Working through a minibinder against a Streptomyces NIPSNAP domain-containing protein, one change at a time

Target, a NIPSNAP domain-containing protein from Streptomyces (the sequence may be one domain of it): MYLVHVHLRAHPRGHALPDWTAAAVAGRGAEFTGFEHVSVHRNPASGPTVGIFLRARSLEEAEAAAERLWRRSCSAHPSLRDWEFRSAEVPLIALEYHPWLAE
Starting binder, an 84-residue minibinder: MSFEEIRERLRELLRRIKRGPLSEEEAKEAAARFMLLIAGFLRAAREAGEGDEGEAKEAYRELRRVNRALYKAIDRVEERRAAQ

This is the structural model for those sequences.
């Protein structure tokens, strides 16, 4: 199980991601083997982040799958293209996100 | 701690992780050391001036490299536990 953060640029006019963004990503995610869950984090300082939980054989495969899922979501919902894709990467290890570090 | 010191410790940590399979206790220790280096990086970045941007970017790149290696090391430990 991997968490991958899809980092987006802030909207040119400052709009937050639509309330339906998580549902749109999850709808396309059902077509991906290993997709588990998605969360949307609205962060005005650093730009919005979409957290995608998925199973993959490697870290590299997880990051590639998360990028593909985001691209397919934008194809289905073109208004999402207003938030430019920056990267898809696993986060830096942190206590609150990793069972080992939370102990 | 300077960016140069952070980078040196990150290289040491990366070499340790790559040298061989870590035990669960060794992986937890490596993670704890890495968390201290993240904290040191954030402090250094907060204090950095415009002349330090290049050094900050290099140190961050090295942080990311260690982070990926540590994820893989933890995955190997989890695989061994699941095989028991």
């Amino acid at each position: 199980m991997y968490l991958v953060h899809v980092h987006l640029r802030a909207h040119p006019r400052g709009h937050a991601l639509p309330d339906w963004t998580a549902a749109a990503v999850a709808g396309r995610g059902a077509e991906f083997t290993g997709f588990e869950h998605v969360s949307v984090h609205r962060n005005p300082a650093s730009g919005p982040t979409v957290g995608i939980f998925l199973r993959a054989r490697s870290l590299e495969e997880a990051e590639a799958a998360a990028e593909r899922l985001w691209r397919r979501s934008c194809s289905a919902h073109p208004s999402l293209r207003d938030w430019e894709f920056r990267s898809a990467e696993v986060p830096l290890i942190a206590l609150e996100y990793h069972p080992w570090l939370a102990e | 701690m300077s960016f140069e010191e952070i980078r040196e410790r990150l290289r040491e940590l990366l070499r340790r992780i790559k040298r061989g399979p870590l035990s669960e206790e060794e992986a937890k220790e490596a993670a704890a050391r890495f968390m201290l280096l993240i904290a040191g990086f954030l402090r250094a970045a907060r204090e950095a001036g415009e002349g330090d941007e290049g050094e900050a970017k290099e140190a961050y790149r090295e942080l990311r490299r260690v982070n990926r290696a540590l994820y893989k090391a933890i995955d190997r430990v989890e695989e061994r536990r699941a095989a028991q």

The structures here are computed models, and the direction of every binding change is likewise a computed prediction that nobody has confirmed by measurement.

The binder meets the target with its second and third helices. On the target, the site combines a loop running through Val90, Pro91, Leu92 and Ile93, helical residues including Leu59, Glu60, Glu63, Leu95 and Trp100, the strand residues Tyr2 and Glu89, and Glu103 near the chain's end. It is a mostly greasy surface with acidic residues around it.

In the starting model, the binder's third helix does much of the work. Its Tyr71 lies against the target's Leu59, Val90 and Ile93 and hydrogen-bonds to the backbone of Pro91. Its Asn67 hydrogen-bonds to the backbone of Pro91 and Ile93, while Arg64 and Arg68 pair with target acids. From the second helix, Glu24, Ala27 and Lys28 touch the target's Trp100, and Ile38 touches Leu92. Each step below makes one change to the running best, which at first is the starting design.

Step 1 is Arg64Gln, on the binder's third helix. It comes out behind in the prediction, so Arg64 stays. That arginine forms a salt bridge with the target's Glu89, packs against it, and hydrogen-bonds to the backbone of Val90. Glutamine is polar but uncharged, so the likely cost is the charge pairing. The variant's own contacts can't be read, because its predicted placement is too uncertain.

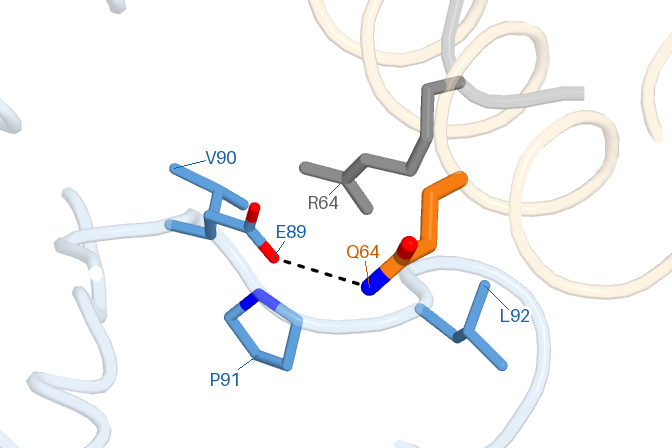
Close-up of Arg64Gln, with the old side chain in gray, the new one in orange, and the target's Glu89, Val90, Pro91 and Leu92 in blue. Throughout, dashed lines are the polar contacts of just the one model drawn; the description keeps to bonds found in a majority of the models.

Step 2 is Arg64His, at the same position. This one is also expected to hurt, and the running best is unchanged. Histidine is mostly uncharged at neutral pH, so it probably makes a poor substitute for arginine opposite the target's Glu89. Again the model gives no dependable view of the new side chain.

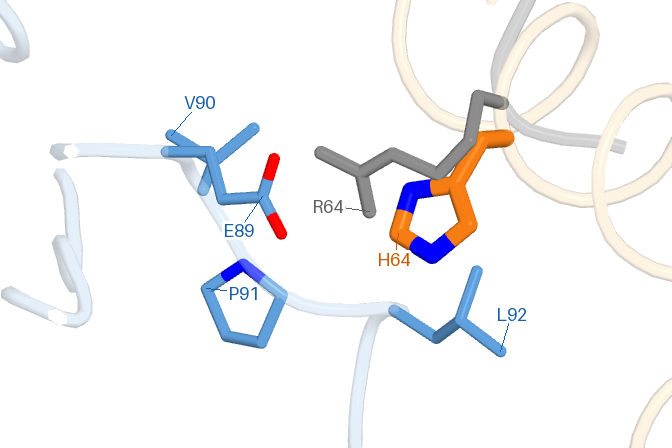
Close-up of Arg64His, with the target's Glu89, Val90, Pro91 and Leu92.

Step 3 is Arg64Phe, which swaps the charge for an aromatic ring. It is inferior by the score, and arginine is kept once more. Phenylalanine can neither pair with Glu89 nor hydrogen-bond through its side chain to the backbone of Val90, and that loss plausibly outweighs any greasy contact it might make. Where the ring would settle is not reliably predicted.

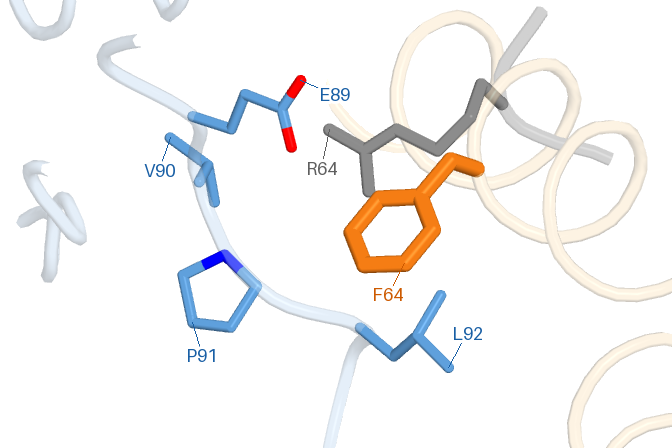
Close-up of Arg64Phe, with the target's Glu89, Val90, Pro91 and Leu92.

Step 4 is Arg68Ile, further along the third helix. It is predicted to bind worse, so Arg68 remains. The arginine rests on the target's Leu59 and forms salt bridges with both Glu60 and Glu63. Isoleucine could suit the leucine, but it leaves two acids without their partner, which is the probable reason for the drop. The variant's pose is too unsure to show more.

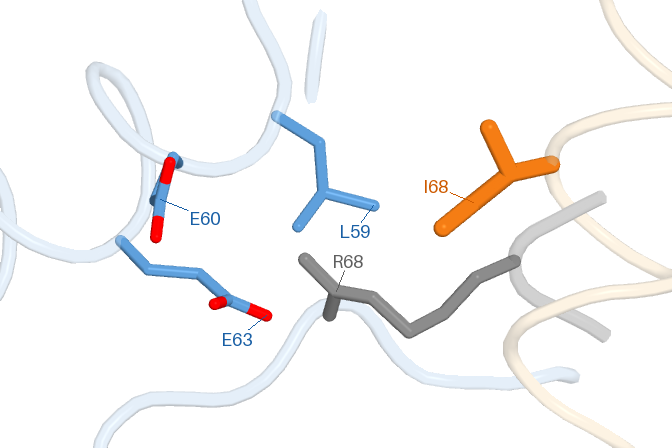
Close-up of Arg68Ile, with the target's Leu59, Glu60 and Glu63.

Step 5 is Val77Asn, towards the end of the third helix. It is expected to be a weaker binder, and valine stays in the running best. Val77 packs against the target's Trp100, a large aromatic side chain. Asparagine is polar and likely a worse match for that greasy surface, although its modelled position can't be trusted in detail.

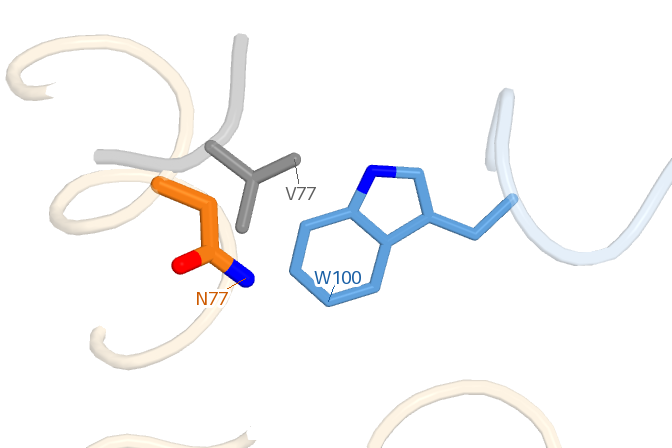
Close-up of Val77Asn, with the target's Trp100.

Step 6 is Met35Arg, in the middle of the second helix. It comes out ahead in the prediction and becomes the new running best. Met35 packs on the target's Ala94; Arg35 packs on Leu95 instead. Elsewhere, the binder's Lys28 now also touches Leu101 and hydrogen-bonds to the backbone of Glu103, which may account for part of the gain. One contact runs the other way: the binder's Glu24 now sits close to Glu103, and the two carry like charges.

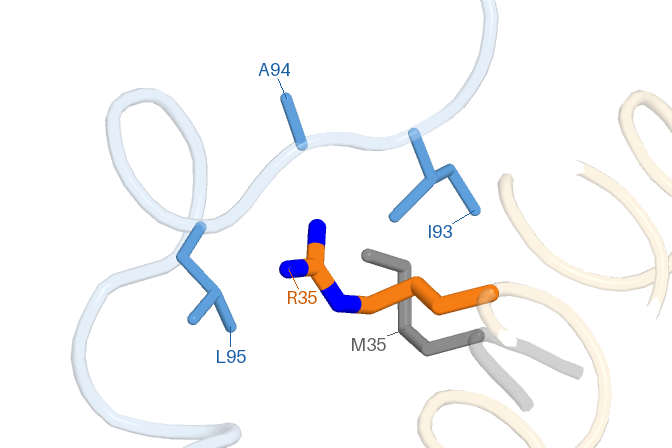
Close-up of Met35Arg, with the target's Ile93, Ala94 and Leu95.

Step 7 is Arg35Glu, which reverses the charge just introduced. The prediction puts it behind, and Arg35 is retained. Glutamate still packs on the target's Leu95, so that contact doesn't explain the result. What does change is that Lys28 loses its hydrogen bond to the backbone of Glu103. A negative charge may simply be less welcome on this side of an interface where the target supplies several acids.

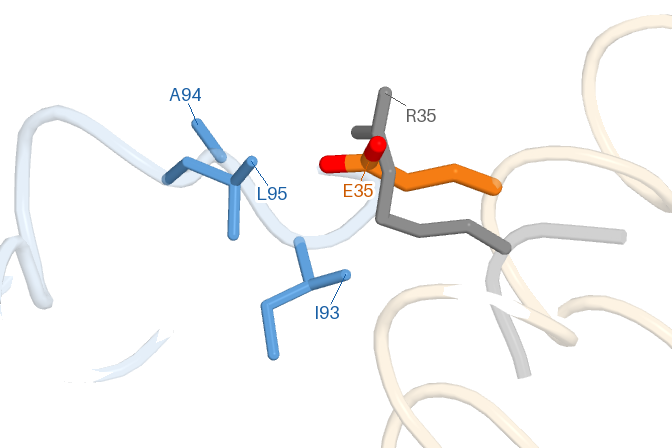
Close-up of Arg35Glu, with the target's Ile93, Ala94 and Leu95.

Step 8 is Arg64Asn, a return to the position facing Glu89. It is predicted to bind much worse, and the running best keeps its arginine. Asparagine is both uncharged and much shorter than arginine, so it probably can't replace the salt bridge with Glu89 or the reach to the backbone of Val90. No trustworthy contacts are available for the variant itself.

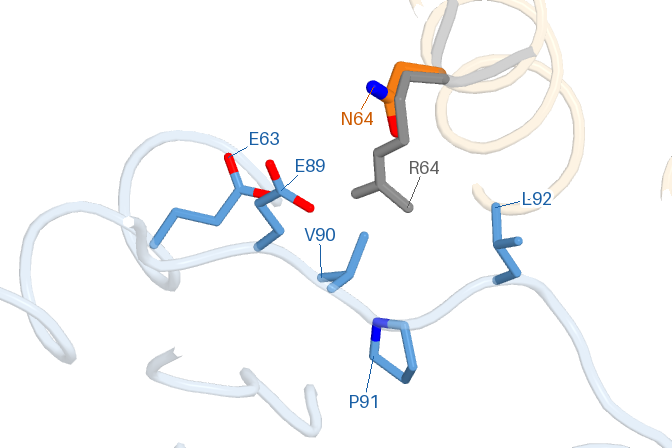
Close-up of Arg64Asn, with the variant laid onto the earlier design's pose, and the target's Glu63, Glu89, Val90, Pro91 and Leu92.

Step 9 is Asp75Trp, on the third helix. By the score it is far inferior, and Asp75 stays. The aspartate is small and hydrogen-bonds to the target's Tyr2. Tryptophan gives up the acidic group and adds a great deal of bulk, either of which could be the trouble. The uncertain model doesn't separate the two.

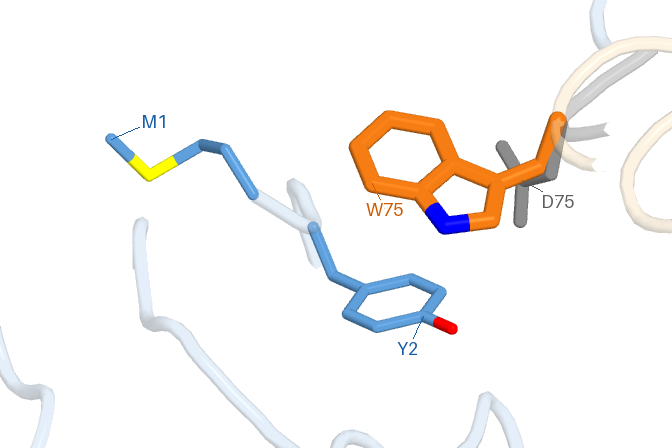
Close-up of Asp75Trp, with the target's Met1 and Tyr2.

Step 10 is Glu24Tyr, near the start of the second helix. It is expected to hurt, so Glu24 is kept. That is not obvious from the contacts: Glu24 packs on the target's Trp100 but also sits near the like-charged Glu103, and tyrosine would remove that clash of charges while offering a ring to the tryptophan. With no reliable pose for the variant, the result stays unexplained.

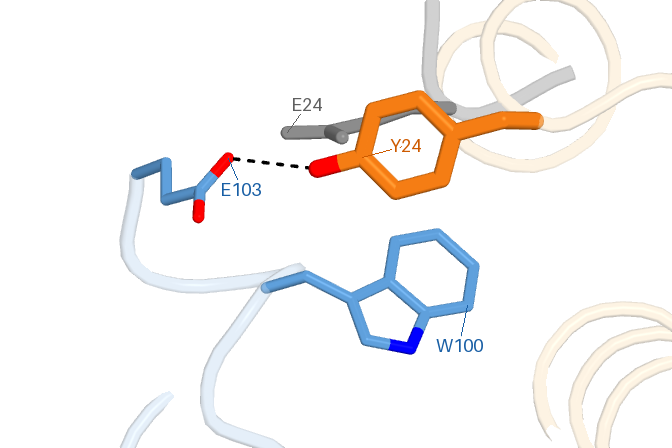
Close-up of Glu24Tyr, with the target's Trp100 and Glu103.

Step 11 is Tyr71Leu, at the centre of the third helix's contact surface. It is predicted to bind far worse, and the tyrosine remains. Tyr71 covers the target's Leu59, Val90 and Ile93 and hydrogen-bonds to the backbone of Pro91. Leucine is greasy enough, but it is smaller and has no side-chain group for that hydrogen bond, a likely double loss. Its actual placement is not confidently modelled.

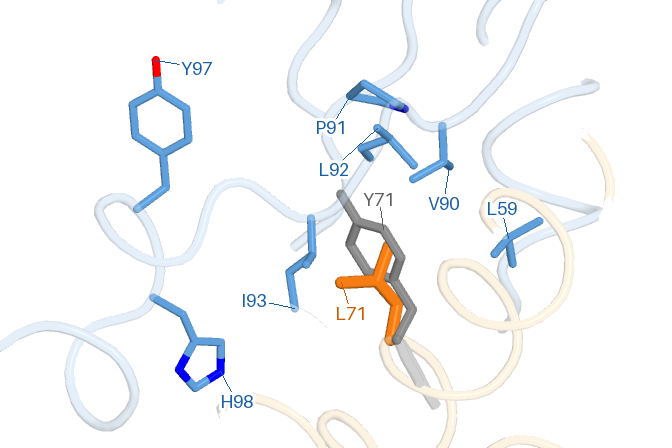
Close-up of Tyr71Leu, with the target's Leu59, Val90, Pro91, Leu92, Ile93, Tyr97 and His98.

Step 12 is Leu63Phe, on the third helix. The variant is expected to be a much weaker binder, and Leu63 is carried on. Leu63 packs on the target's Leu92. Phenylalanine is just as greasy but larger, so crowding is a reasonable guess; the model is too unsure to confirm it.

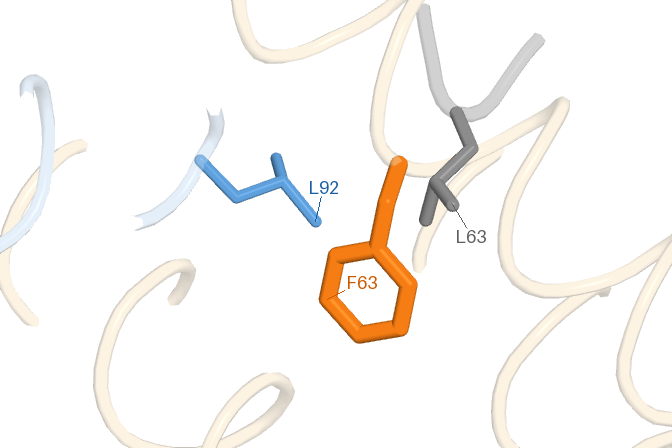
Close-up of Leu63Phe, with the target's Leu92.

Step 13 is Arg81Tyr, near the end of the third helix. It falls behind in the prediction, and Arg81 stays. The arginine packs on the target's Trp100 and forms a salt bridge with Glu103, whereas Tyr81 has no lasting contact with the target. The binder's Lys28 also loses its packing on Glu103 and its hydrogen bond to that residue's backbone. Losing a positive charge beside Glu103 probably weakens this corner.

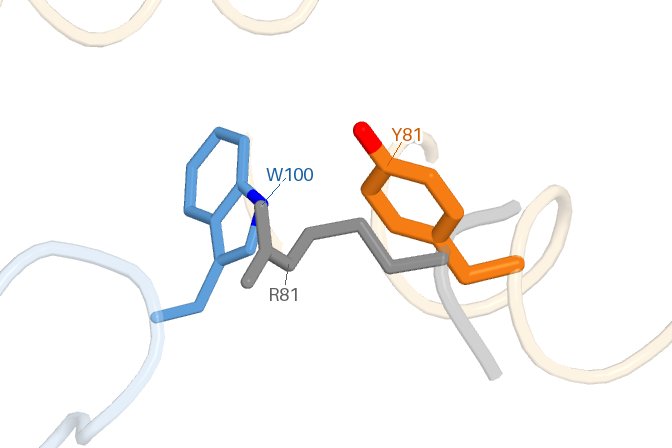
Close-up of Arg81Tyr, with the old binder laid onto the new pose, and the target's Trp100.

Step 14 is Tyr71Lys, back at the central tyrosine. The score places it far behind, and Tyr71 is kept. Lysine swaps a broad aromatic ring for a flexible charged chain, which likely suits the greasy patch of Leu59, Val90 and Ile93 poorly. The prediction settles on no clear arrangement for it.

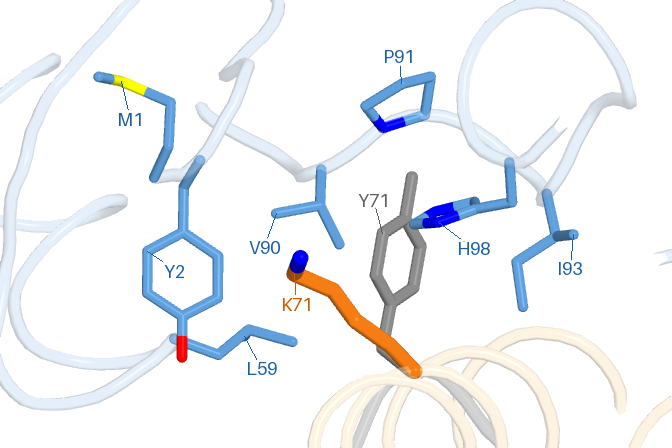
Close-up of Tyr71Lys, with the variant laid onto the earlier design's pose, and the target's Met1, Tyr2, Leu59, Val90, Pro91, Ile93 and His98.

Step 15 is Arg35Tyr, on the second helix. It is inferior by the score, so Arg35 holds its place. The arginine's one listed contact is packing on the target's Leu95, which tyrosine might be thought able to match. The loss of positive charge is a possible cause, but Arg35 has no acidic partner in the model, so this remains tentative.

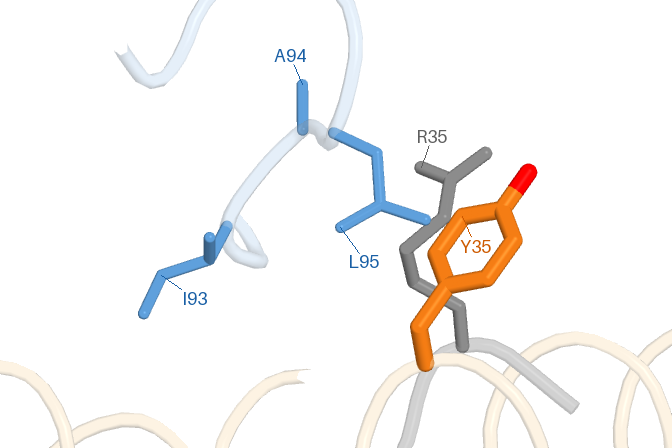
Close-up of Arg35Tyr, with the target's Ile93, Ala94 and Leu95.

Step 16 is Arg68Trp, at the arginine facing two acids. It is predicted to bind worse, and the running best doesn't change. Tryptophan offers plenty of surface for the target's Leu59 but no charge for Glu60 and Glu63, and those lost salt bridges are the likeliest cost. The new side chain's position is not well determined.

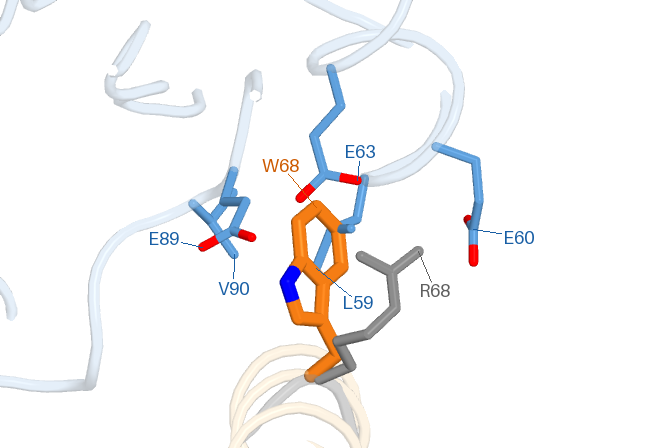
Close-up of Arg68Trp, with the variant laid onto the earlier design's pose, and the target's Leu59, Glu60, Glu63, Glu89 and Val90.

Step 17 is Leu42Phe, towards the end of the second helix. It is expected to help, and it joins Arg35 in the new running best. Leu42 has no lasting contact with the target, while Phe42 packs on Leu92. The larger greasy side chain probably gains by covering a greasy residue that the smaller one leaves alone.

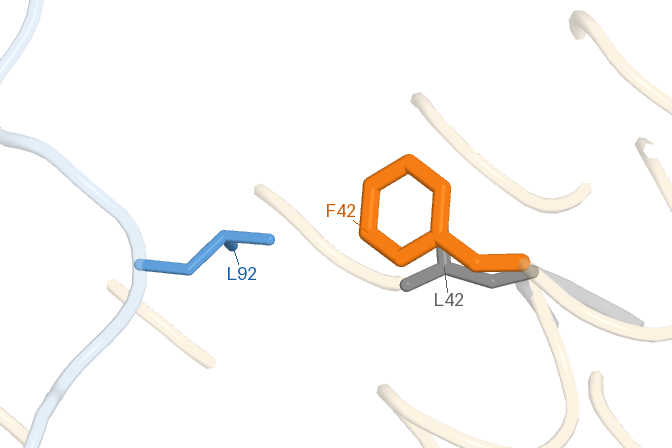
Close-up of Leu42Phe, with the target's Leu92.

Step 18 is Phe34Met, also on the second helix. It comes out roughly level in the prediction, which is not enough to replace the running best, so Phe34 stays. Phe34 only grazes the target's Leu92, and Met34 has no steady contact at all. Other contacts shift in both directions: Tyr71 gains Tyr2 and Lys72 gains Leu59, while Glu24 loses Trp100 along with its unfavourable closeness to Glu103, and Leu63 loses Leu92. Such a mixture fits a flat result.

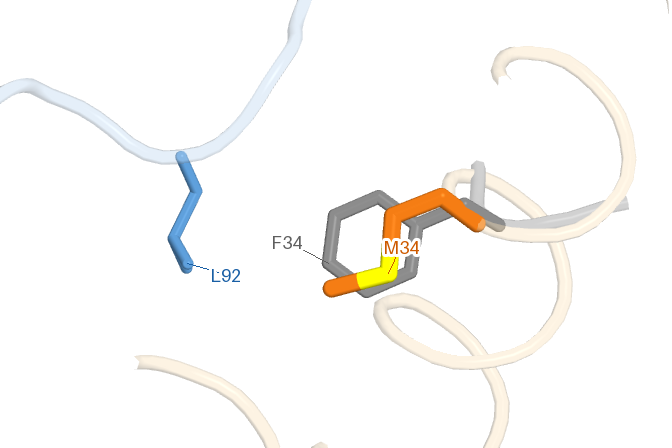
Close-up of Phe34Met, with the target's Leu92.

Step 19 is Tyr71Trp, at the central position of the third helix. It is predicted to bind much better and becomes the running best. Trp71 keeps Val90, Ile93 and the hydrogen bond to the backbone of Pro91, and it now packs on Tyr2, Leu3, Pro91, Tyr97 and His98 as well. It gives up Leu59, which the binder's Lys72 picks up. Asp75 and Glu78 each gain a hydrogen bond to the backbone of Met1, while Arg64 keeps its salt bridge with Glu89 but no longer packs on it. The larger aromatic surface is the probable source of the gain.

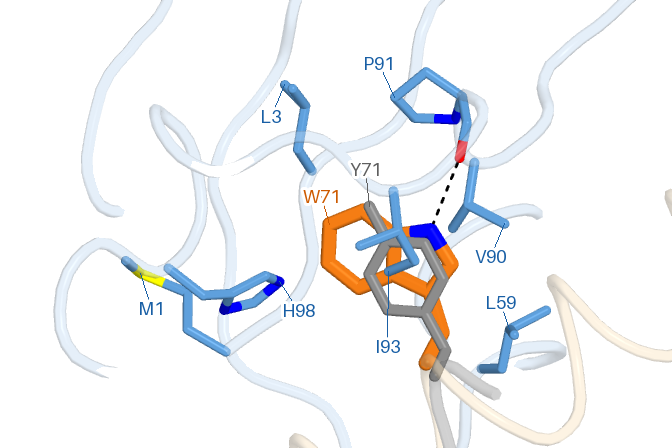
Close-up of Tyr71Trp, with the target's Met1, Leu3, Leu59, Val90, Pro91, Ile93 and His98.

That last variant is the overall best. It carries Met35Arg, Leu42Phe and Tyr71Trp, and it is predicted to bind far better than the starting design.

Final binder: MSFEEIRERLRELLRRIKRGPLSEEEAKEAAARFRLLIAGFFRAAREAGEGDEGEAKEAYRELRRVNRALWKAIDRVEERRAAQ

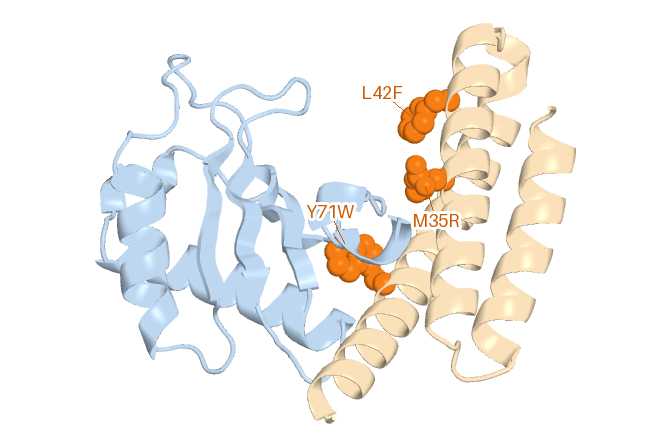
The whole final complex, with the target in pale blue, the binder in pale orange, and the side chains that differ from the start as orange spheres.

So what does this target want from a binder? The predictions favor a large aromatic side chain at position 71, set against the loop from Val90 to Ile93 and the neighbouring Tyr2, Leu3, Tyr97 and His98. Tryptophan is preferred to tyrosine there, and both leucine and lysine fall far short. It should be able to hydrogen-bond to the backbone of Pro91 as well as cover the greasy surface.

Around that centre, the predictions favor positive charge facing the target's acids. Arginine at 64 pairs with Glu89, and none of the four replacements tried matches it. Arginine at 68 pairs with Glu60 and Glu63, and neither a greasy nor an aromatic substitute makes up for it. Arginine at 81 also does better than tyrosine near Trp100 and Glu103. At 35, arginine beats methionine, glutamate and tyrosine, though the contacts only partly say why.

Greasy contacts need the right size in the right place. Phenylalanine at 42 helps by reaching Leu92, yet phenylalanine at 63, where leucine already touches that same residue, is strongly disfavored. Valine at 77 suits Trp100 better than asparagine does. Position 34 seems tolerant, at least of methionine.

What to avoid, then, is removing the arginines at 64 and 68, shrinking or charging position 71, and putting tryptophan in place of Asp75, whose hydrogen bonds lie close to the central aromatic. Glu24 is best left alone too, since tyrosine does worse there, but the models give no clear reason.